Nanobody design against a Fido domain-containing protein from Isoptericola

Target sequence: MTAAVEYLRLTEVFAIIEYHRWEVRDVGLLDQTVQRPQAVVFGTELYPHLHAKAAALMDSFNRLHPLQDGNKRLSWLAVVIFYRKNGVRLVANVDDAEAFVMGVASDHRPLEDMASWFADHADPKV

Starting nanobody, numbered sequentially along the chain: EVQLVESGGGLVQPGGSLRLSCAASGRISSSGIMGWYRQAPGKGRELVAGIVLRQGIKGYADSVKGRFTISRDNAKNTLYLQMNSLRPEDTAVYYCAFSSIVYYKVTAANFDYWGQGTLVTVSS

Structure prediction before any mutation:
């Protein structure tokens, strides 16, 4: 049995946004972004693995742009907090993390590639 | 750009069958979702059936379970809705819809592309 996944709450995301003085463009899109990792569509969990959930979270910020500005930085912070809530630490220097997020935003990389990157940088490995 | 064209609507007696087709042109993302919606006069659009393209996960409205079947022909880039045991309350304009992303909830507002619709009339 695996432990139940702990998901990011919308209230936690608003706290981050307020701290950084970012502006929400669309609250509905923000809610969709935060909820995407736990999507159950037609009775099936769409993102069944921790790293796939993280990829979905980051992808949603960068595709839906729920903020006026800061979507890329928030996508990284959200994923870091998501992993921490689940006992995982991402291990990457700032430049590598920034390059990764920039590539995700510009290329719309497949979720599988993003999940692999997260798996490679996760501690402990899950 | 994606274009969707429905066909196969018509007049049918209660208990009859119809098969709707939705021909898609343009690039259909394998990470998206397609669905059939219907809209009766004076009512909002409701999801009838959907399919998550990558995983093949299918869903149906309770009112059509056991009677309708969604399927896809990847080679022809065509979505189908087989409608059996039709009832007068199935009378509606049926729309094909596509989104390149699967949101956490499936709602009409989350679909980017829509066909023009095909009329199904079930009349006794």
């Amino acid at each position: 049995m695996t432990a139940a996944v702990e998901y990011l709450r919308l209230t936690e995301v608003f706290a981050i946004i307020e701290y950084h003085r970012w502006e929400v463009r669309d609250v509905g899109l923000l809610d969709q972004t935060v909820q995407r990792p736990q999507a159950v569509v037609f009775g099936t969990e769409l993102y069944p693995h921790l790293h796939a959930k993280a990829a979905a979270l980051m992808d949603s910020f960068n595709r839906l742009h729920p903020l006026q500005d800061g979507n890329k930085r928030l996508s990284w912070l959200a994923v870091v907090i998501f992993y921490r809530k689940n006992g995982v630490r991402l291990v990457a220097n700032v430049d590598d993390a920034e390059a990764f997020v920039m590539g995700v935003a510009s290329d719309h990389r497949p979720l599988e590639d993003m999940a692999s990157w997260f798996a490679d940088h996760a501690d402990p490995k899950v | 750009e994606v274009q969707l064209v429905e066909s196969g609507g018509g007049l049918v007696q209660p208990g009859g069958s119809l098969r709707l087709s939705c021909a898609a042109s343009g690039r259909i993302s394998s990470s998206g979702i397609m669905g059939w919606y219907r809209q009766a006069p004076g009512k909002g659009r409701e999801l009838v059936a959907g399919i998550v393209l990558r995983q093949g996960i299918k869903g149906y409205a309770d009112s059509v379970k056991g009677r309708f079947t969604i399927s896809r022909d990847n080679a022809k880039n065509t979505l189908y809705l087989q409608m059996n045991s039709l009832r007068p309350e199935d009378t509606a304009v049926y729309y094909c819809a596509f989104s390149s992303i699967v949101y956490y909830k499936v709602t009409a507002a989350n679909f980017d592309y829509w066909g023009q619709g095909t009329l199904v009339t079930v009349s006794s």

All structures and effects on binding described here came from computational prediction, and none was measured in the laboratory.

1. For the mutant with Tyr104 to Leu in CDR3, predicted affinity for the target rose relative to the starting design. The tyrosine had rested against the target's helical residues Gln32 and Gln35. Leucine kept both contacts, reached target Ala39 and added a backbone hydrogen bond to Gln32, while binder Arg54 gained a contact with target Leu111. The smaller side chain probably let the loop settle closer to the helix. This mutant became the parent sequence, the best design so far and the basis for further replacements.

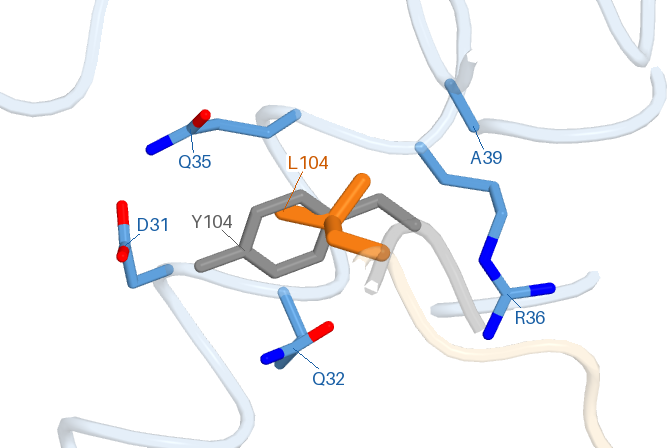
Tyr104 to Leu near target Gln32, Gln35 and Ala39, with the old side chain in gray, the new one in orange and target residues in blue. These views use one predicted model apiece and draw its polar contacts as dashes; the text counts only contacts that most of the models share.

2. As a result of Ile57 to Phe and Gly59 to Asn, both in CDR2, much of the predicted affinity was lost. In the parent sequence, Ile57 lay against Phe42 and Thr44 in a target loop, and Gly59 grazed Phe42. The mutant could not be placed reliably on the target. Both replacements added bulk beside Phe42, so crowding was a plausible cause, although neither could be blamed individually.

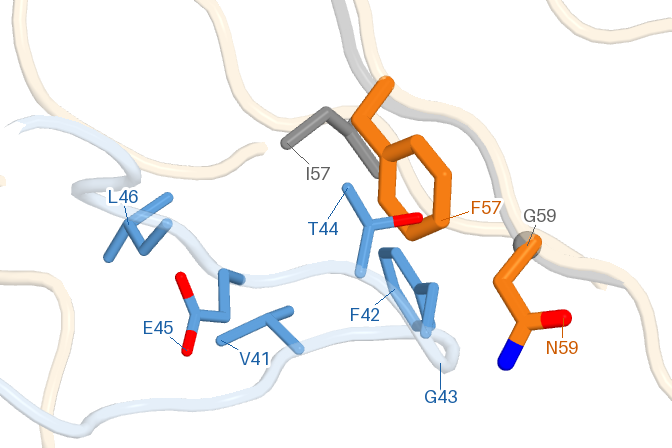
Ile57 to Phe and Gly59 to Asn, laid onto the earlier design's pose beside target Phe42, Thr44 and Leu46.

3. Scoring of Arg54 to Lys in CDR2 with Leu104 to Asp in CDR3 placed the mutant below the parent sequence in predicted binding. Arg54 had touched target Leu111 and formed a salt bridge with Glu112, while Leu104 had covered Gln32, Gln35 and Ala39. No dependable binding arrangement emerged for the mutant. Lysine preserved the positive charge, whereas aspartate put a charge where a hydrocarbon side chain had fitted. That made position 104 the likelier cause, but the two effects were not separated.

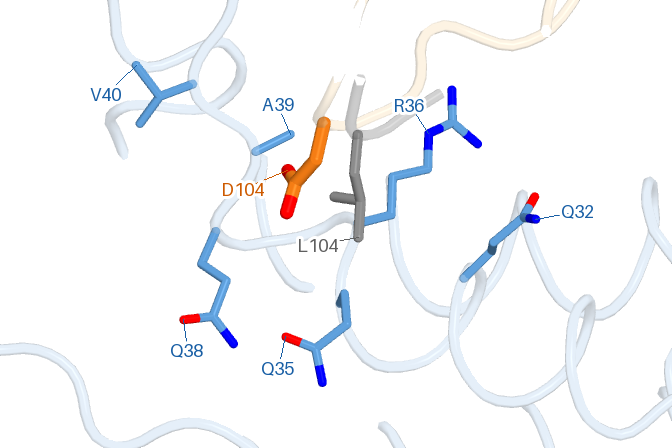
Leu104 to Asp beside target Gln32, Gln35 and Ala39.

4. With Lys58 to Thr in CDR2, computed affinity stayed about level with that of the parent sequence. Lysine and threonine each made only glancing contact with target Phe42, which suggested that neither the length nor the charge of this side chain mattered much to the interface. The parent sequence kept Lys58.

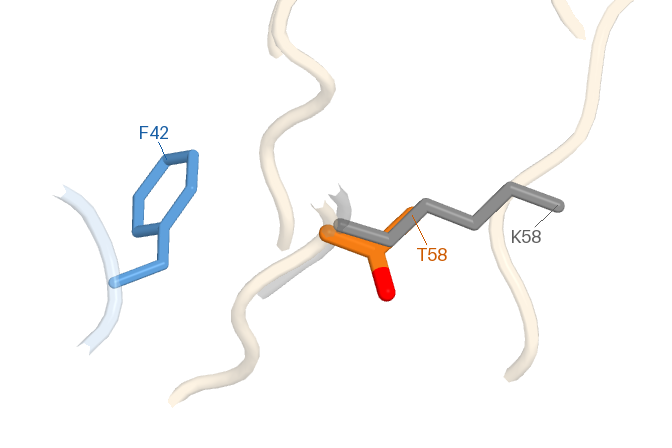
Lys58 to Thr near target Phe42.

5. Replacing Ser29 with Glu in CDR1 and Gly50 with Val in CDR2 caused a large loss of predicted affinity. Ser29 had been at the fringe of target Arg63, and Gly50 at the fringe of Phe42. The mutant's position on the target was too uncertain to assign contacts. A glutamate near an arginine was chemically reasonable, while a branched valine may have filled space that Phe42 needed. This remained an inference, since the replacements were only tried together.

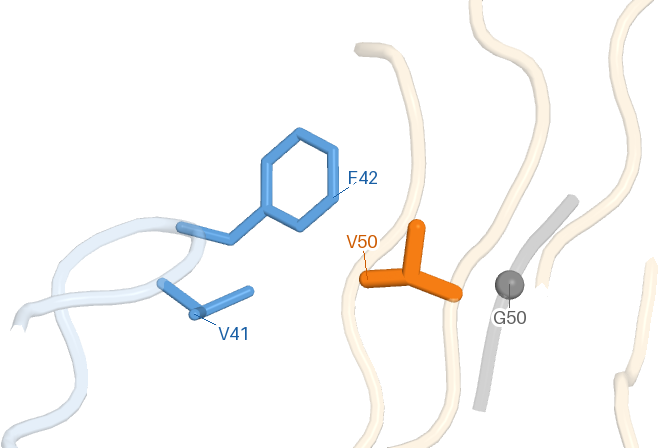
Gly50 to Val beside target Val41 and Phe42.

6. The CDR3 pair Ser100 to Asp and Ile101 to Phe came out above the parent sequence in modelled binding. Ser100 had made no consistent contact, whereas Asp100 formed a backbone hydrogen bond to target Arg63 and brought a negative charge near it. Ile101 had touched target Leu64, and Phe101 extended that contact to Arg36 and Arg63. A flat ring can lie against both a leucine and the long stems of arginines, which probably suited this helical surface. The gain belonged to the pair, and both replacements were carried forward.

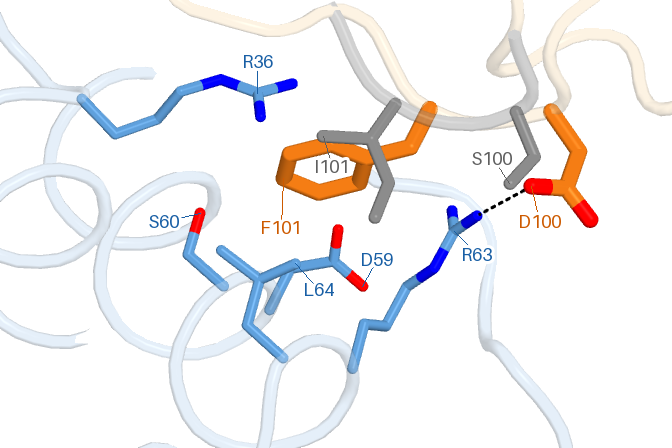
Ser100 to Asp and Ile101 to Phe near target Arg36, Arg63 and Leu64.

7. For the Ile57 to Ser mutant in CDR2, expected affinity fell. In the current parent sequence, the isoleucine spanned target Phe42, Thr44 and Leu46, but serine retained only Thr44. The backbone hydrogen bond from binder Asp100 to target Arg63 also disappeared. A short polar side chain apparently could not cover the two hydrophobic residues of this target loop, and Ile57 was kept.

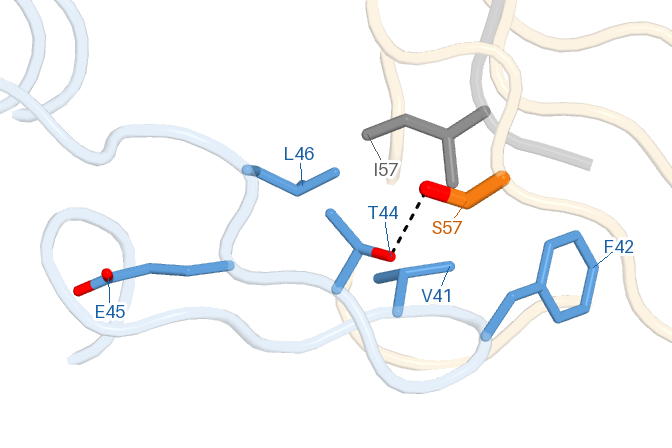
Ile57 to Ser against target Phe42, Thr44 and Leu46.

8. As a result of Phe101 to Leu in CDR3, predicted affinity dropped sharply. The ring had bridged target Arg36, Arg63 and Leu64, and with leucine the complex could no longer be modelled with confidence. This single replacement suggested that hydrophobicity was not enough and that the ring's shape mattered. Earlier designs had bound in the models with isoleucine here, however, so the lost ring did not fully explain the size of the drop.

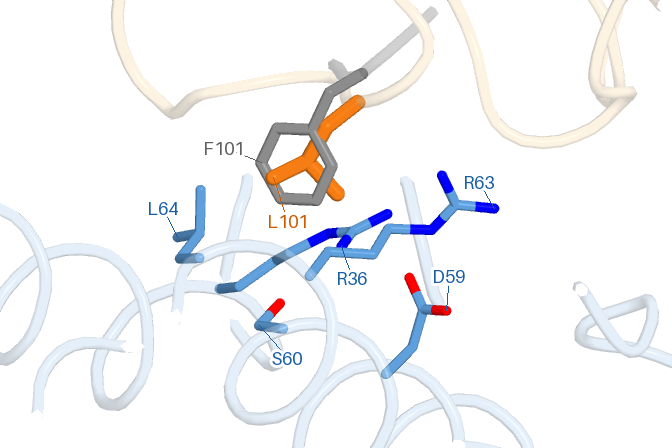
Phe101 to Leu among target Arg36, Arg63 and Leu64.

9. Scoring of Ser31 to Asp in CDR1 put its predicted binding far above that of the parent sequence. The serine had formed a hydrogen bond with target Arg63. Aspartate instead lay against target Pro110 and Leu111 and made a hydrogen bond to the Leu111 backbone. A loop gives way to a helix at this point, and a short carboxylate is well suited to the exposed backbone NH groups at the start of a helix, which may explain the gain. Binder Tyr103 lost its contact with target Gln32. Asp31 was carried forward.

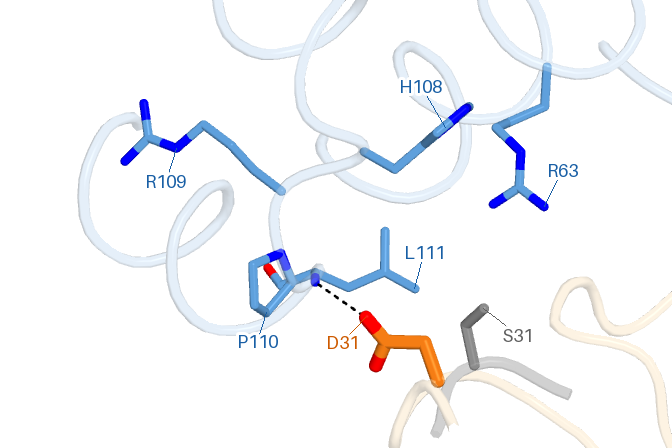
Ser31 to Asp near target Arg63, Pro110 and Leu111.

10. For the Asp31 to Trp mutant, computed affinity fell far below that of the parent sequence. Tryptophan touched target Arg109 as well as Pro110 and Leu111, but the hydrogen bond to the Leu111 backbone was gone. Elsewhere, binder framework residue Leu47 lost contact with target Phe42. The site appeared to value a well-placed hydrogen bond acceptor more than broader surface coverage, and Asp31 stayed.

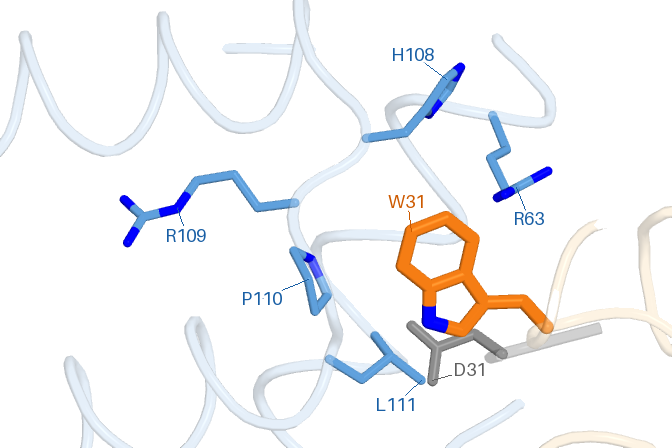
Asp31 to Trp beside target Arg109, Pro110 and Leu111.

11. With Phe101 to Glu and Tyr103 to Asn in CDR3, predicted affinity was lost. Phe101 had been seated among target Arg36, Ser60, Arg63 and Leu64, whereas Glu101 met Leu46 and formed a hydrogen bond with Tyr47. Tyr103 had leaned on target Leu64, but Asn103 only brushed Leu64 and Gln32. The nanobody shifted on the target, and its Ile33, Arg54 and Val102 gained interactions with Val41, Glu112 and Gln32, respectively. In exchange, binder Asp31 lost its hold on Leu111 and Ile57 left Phe42. Removing both rings probably unseated CDR3, and even with two arginines nearby, the glutamate did not take over the phenylalanine's site.

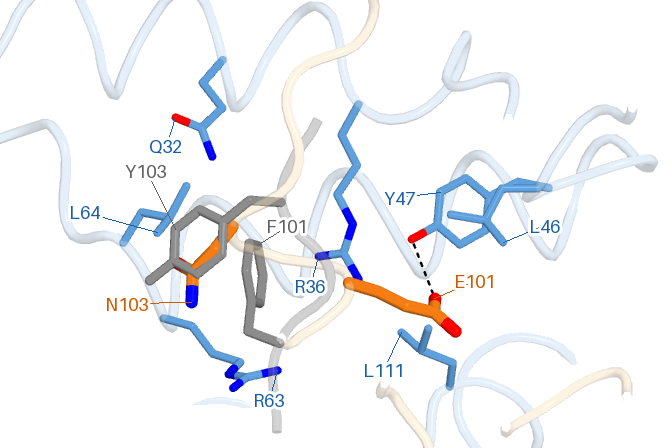
Phe101 to Glu and Tyr103 to Asn, with target Gln32, Arg36, Leu46, Tyr47, Arg63 and Leu64.

12. Lys58 to Leu in CDR2 together with Phe101 to Ser in CDR3 ranked far below the parent sequence in predicted binding. Lys58 had only skimmed target Phe42, while Phe101 had contacted Arg36, Ser60, Arg63 and Leu64. The mutant yielded no trustworthy model of the complex. Position 58 had tolerated threonine and position 101 had not tolerated leucine, so the missing ring was the more probable cause, though leucine at 58 was never tried alone.

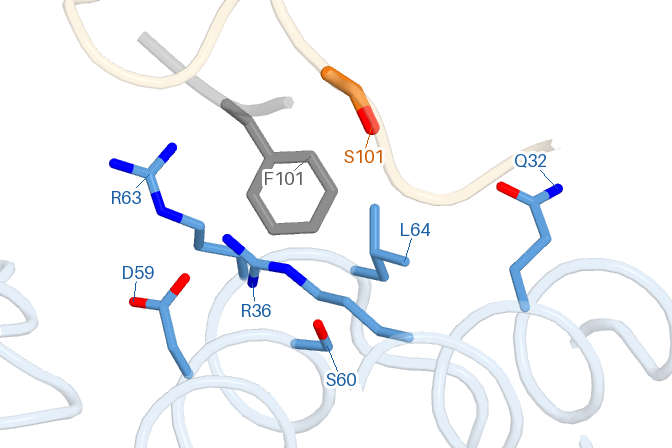
Phe101 to Ser among target Arg36, Ser60, Arg63 and Leu64.

13. For the Asp100 to Ile mutant in CDR3, modelled affinity fell steeply. In the current parent sequence, Asp100 held target Arg63 through both a salt bridge and a backbone hydrogen bond, and isoleucine hardly reached it. Binder Asp31 formed a salt bridge with Arg63 instead and gave up its hydrogen bond to the Leu111 backbone. Binder Tyr103 regained contact with target Gln32. Asp100 thus seemed to serve two purposes, pairing with Arg63 and leaving Asp31 free to engage Leu111.

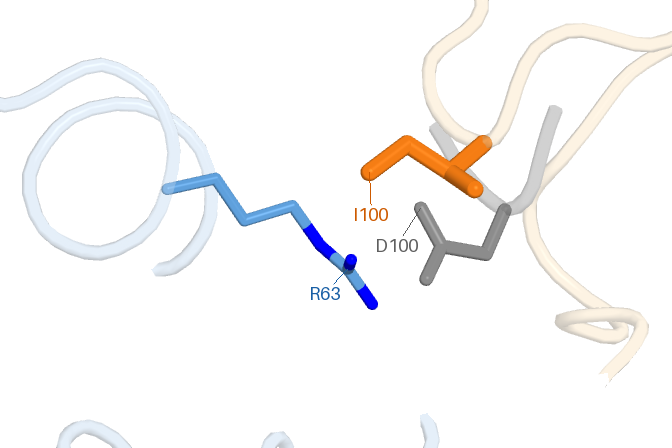
Asp100 to Ile next to target Arg63.

14. As a result of Arg54 to Pro in CDR2 and Tyr103 to His in CDR3, predicted affinity was gained. Arg54 had formed a salt bridge with target Glu112, and proline made no lasting contact, so that bridge was dispensable in this combination. Histidine exchanged the tyrosine's contact with target Leu64 for a hydrogen bond to Gln32, which the asparagine in mutant 11 had not made. The new bond may have helped, or proline may have stiffened CDR2, but neither replacement was isolated. Both entered the parent sequence.

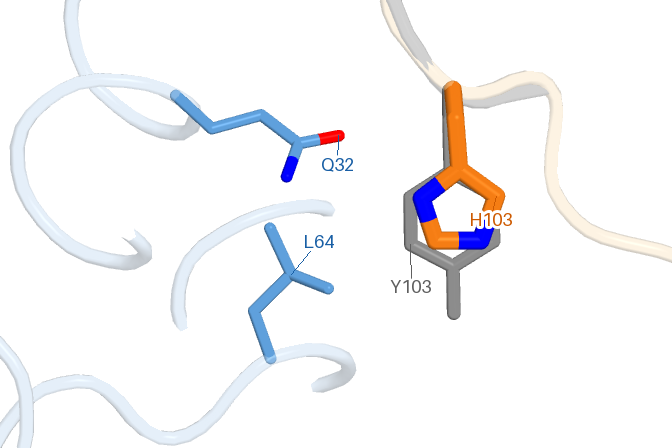
Tyr103 to His near target Gln32 and Leu64.

15. Scoring of Gly59 to Ser in CDR2 with Val102 to Ile in CDR3 placed predicted binding far below that of the parent sequence. Serine pressed more fully against target Phe42 than glycine had. Isoleucine kept the valine's backbone hydrogen bond to target Arg36 and its contact with Leu46, and added Val41. However, binder Val52 and Ile57 both lost target Leu46, and binder Leu104 lost Gln35. The extra bulk, from either replacement or both, may have propped apart surfaces that had already fitted closely.

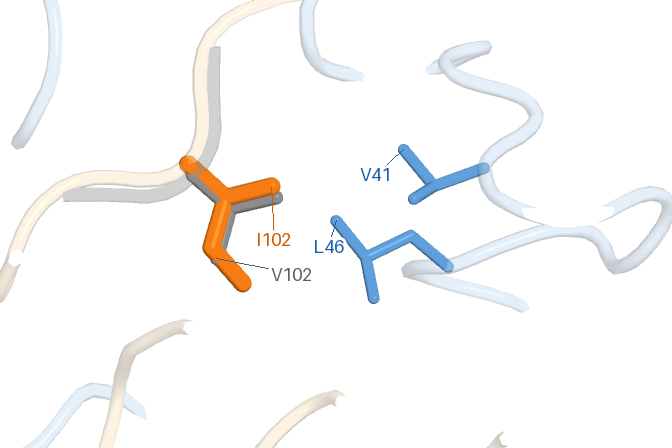
Val102 to Ile beside target Val41 and Leu46.

16. For the Gln55 to Met mutant in CDR2, expected affinity fell by a wide margin. Glutamine had formed a hydrogen bond with the backbone of target Leu46. Methionine, similar in size but lacking the amide, only rested against that residue. The polar link to the loop backbone was apparently worth more than another hydrophobic contact, and Gln55 was retained.

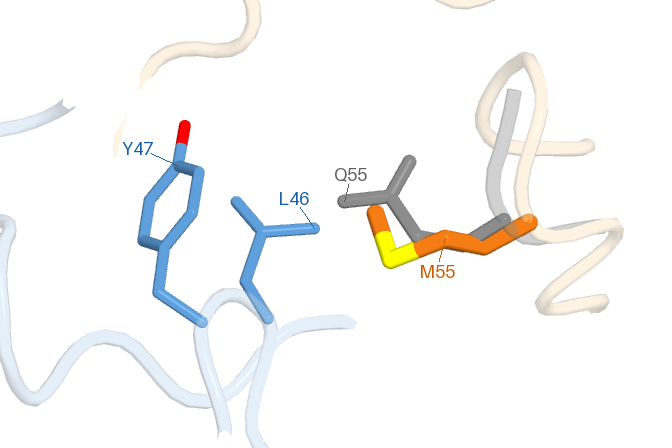
Gln55 to Met near target Leu46 and Tyr47.

The best design overall was mutant 14, which carried Ser31 to Asp, Arg54 to Pro, Ser100 to Asp, Ile101 to Phe, Tyr103 to His and Tyr104 to Leu. It was predicted to bind far better than the starting design, and its interface was modelled with confidence.

Final sequence: EVQLVESGGGLVQPGGSLRLSCAASGRISSDGIMGWYRQAPGKGRELVAGIVLPQGIKGYADSVKGRFTISRDNAKNTLYLQMNSLRPEDTAVYYCAFSDFVHLKVTAANFDYWGQGTLVTVSS

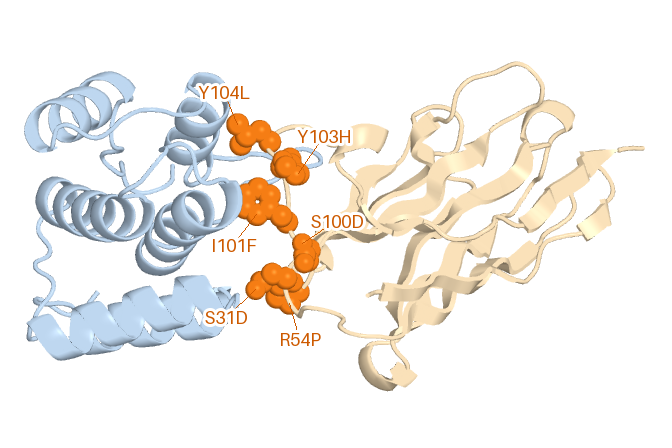
The whole final complex, with the target in pale blue, the nanobody in pale orange and the side chains that differ from the start as orange spheres.

On the target's helices, the predictions favored an aromatic ring at binder position 101, lying among Arg36, Ser60, Arg63 and Leu64. They also favored two aspartates with separate partners, binder Asp100 for target Arg63 and binder Asp31 for the Leu111 backbone. Leucine was preferred to tyrosine at position 104, against target Gln32, Gln35 and Ala39. His103, with its hydrogen bond to target Gln32, was favored in combination with Pro54.

Around the target loop bearing Phe42 and Leu46, the predictions favored a close hydrophobic fit, supplied by binder Ile33, Leu47, Val52, Ile57, Val102 and Val106. Binder Gln55 added a hydrogen bond to the Leu46 backbone, and Val102 used its own backbone to bond to target Arg36.

The replacements to avoid, according to the models, were those that removed the ring at 101, shrank Ile57 to a polar residue, or traded the polar groups at 31, 55 or 100 for hydrophobic ones. Enlarging Gly50, Gly59 or Val102 and putting a charge at 104 were also disfavored, though only in paired replacements. Additional contact at one position was not enough when it came at the cost of a hydrogen bond to the target backbone or of the fit of neighboring residues.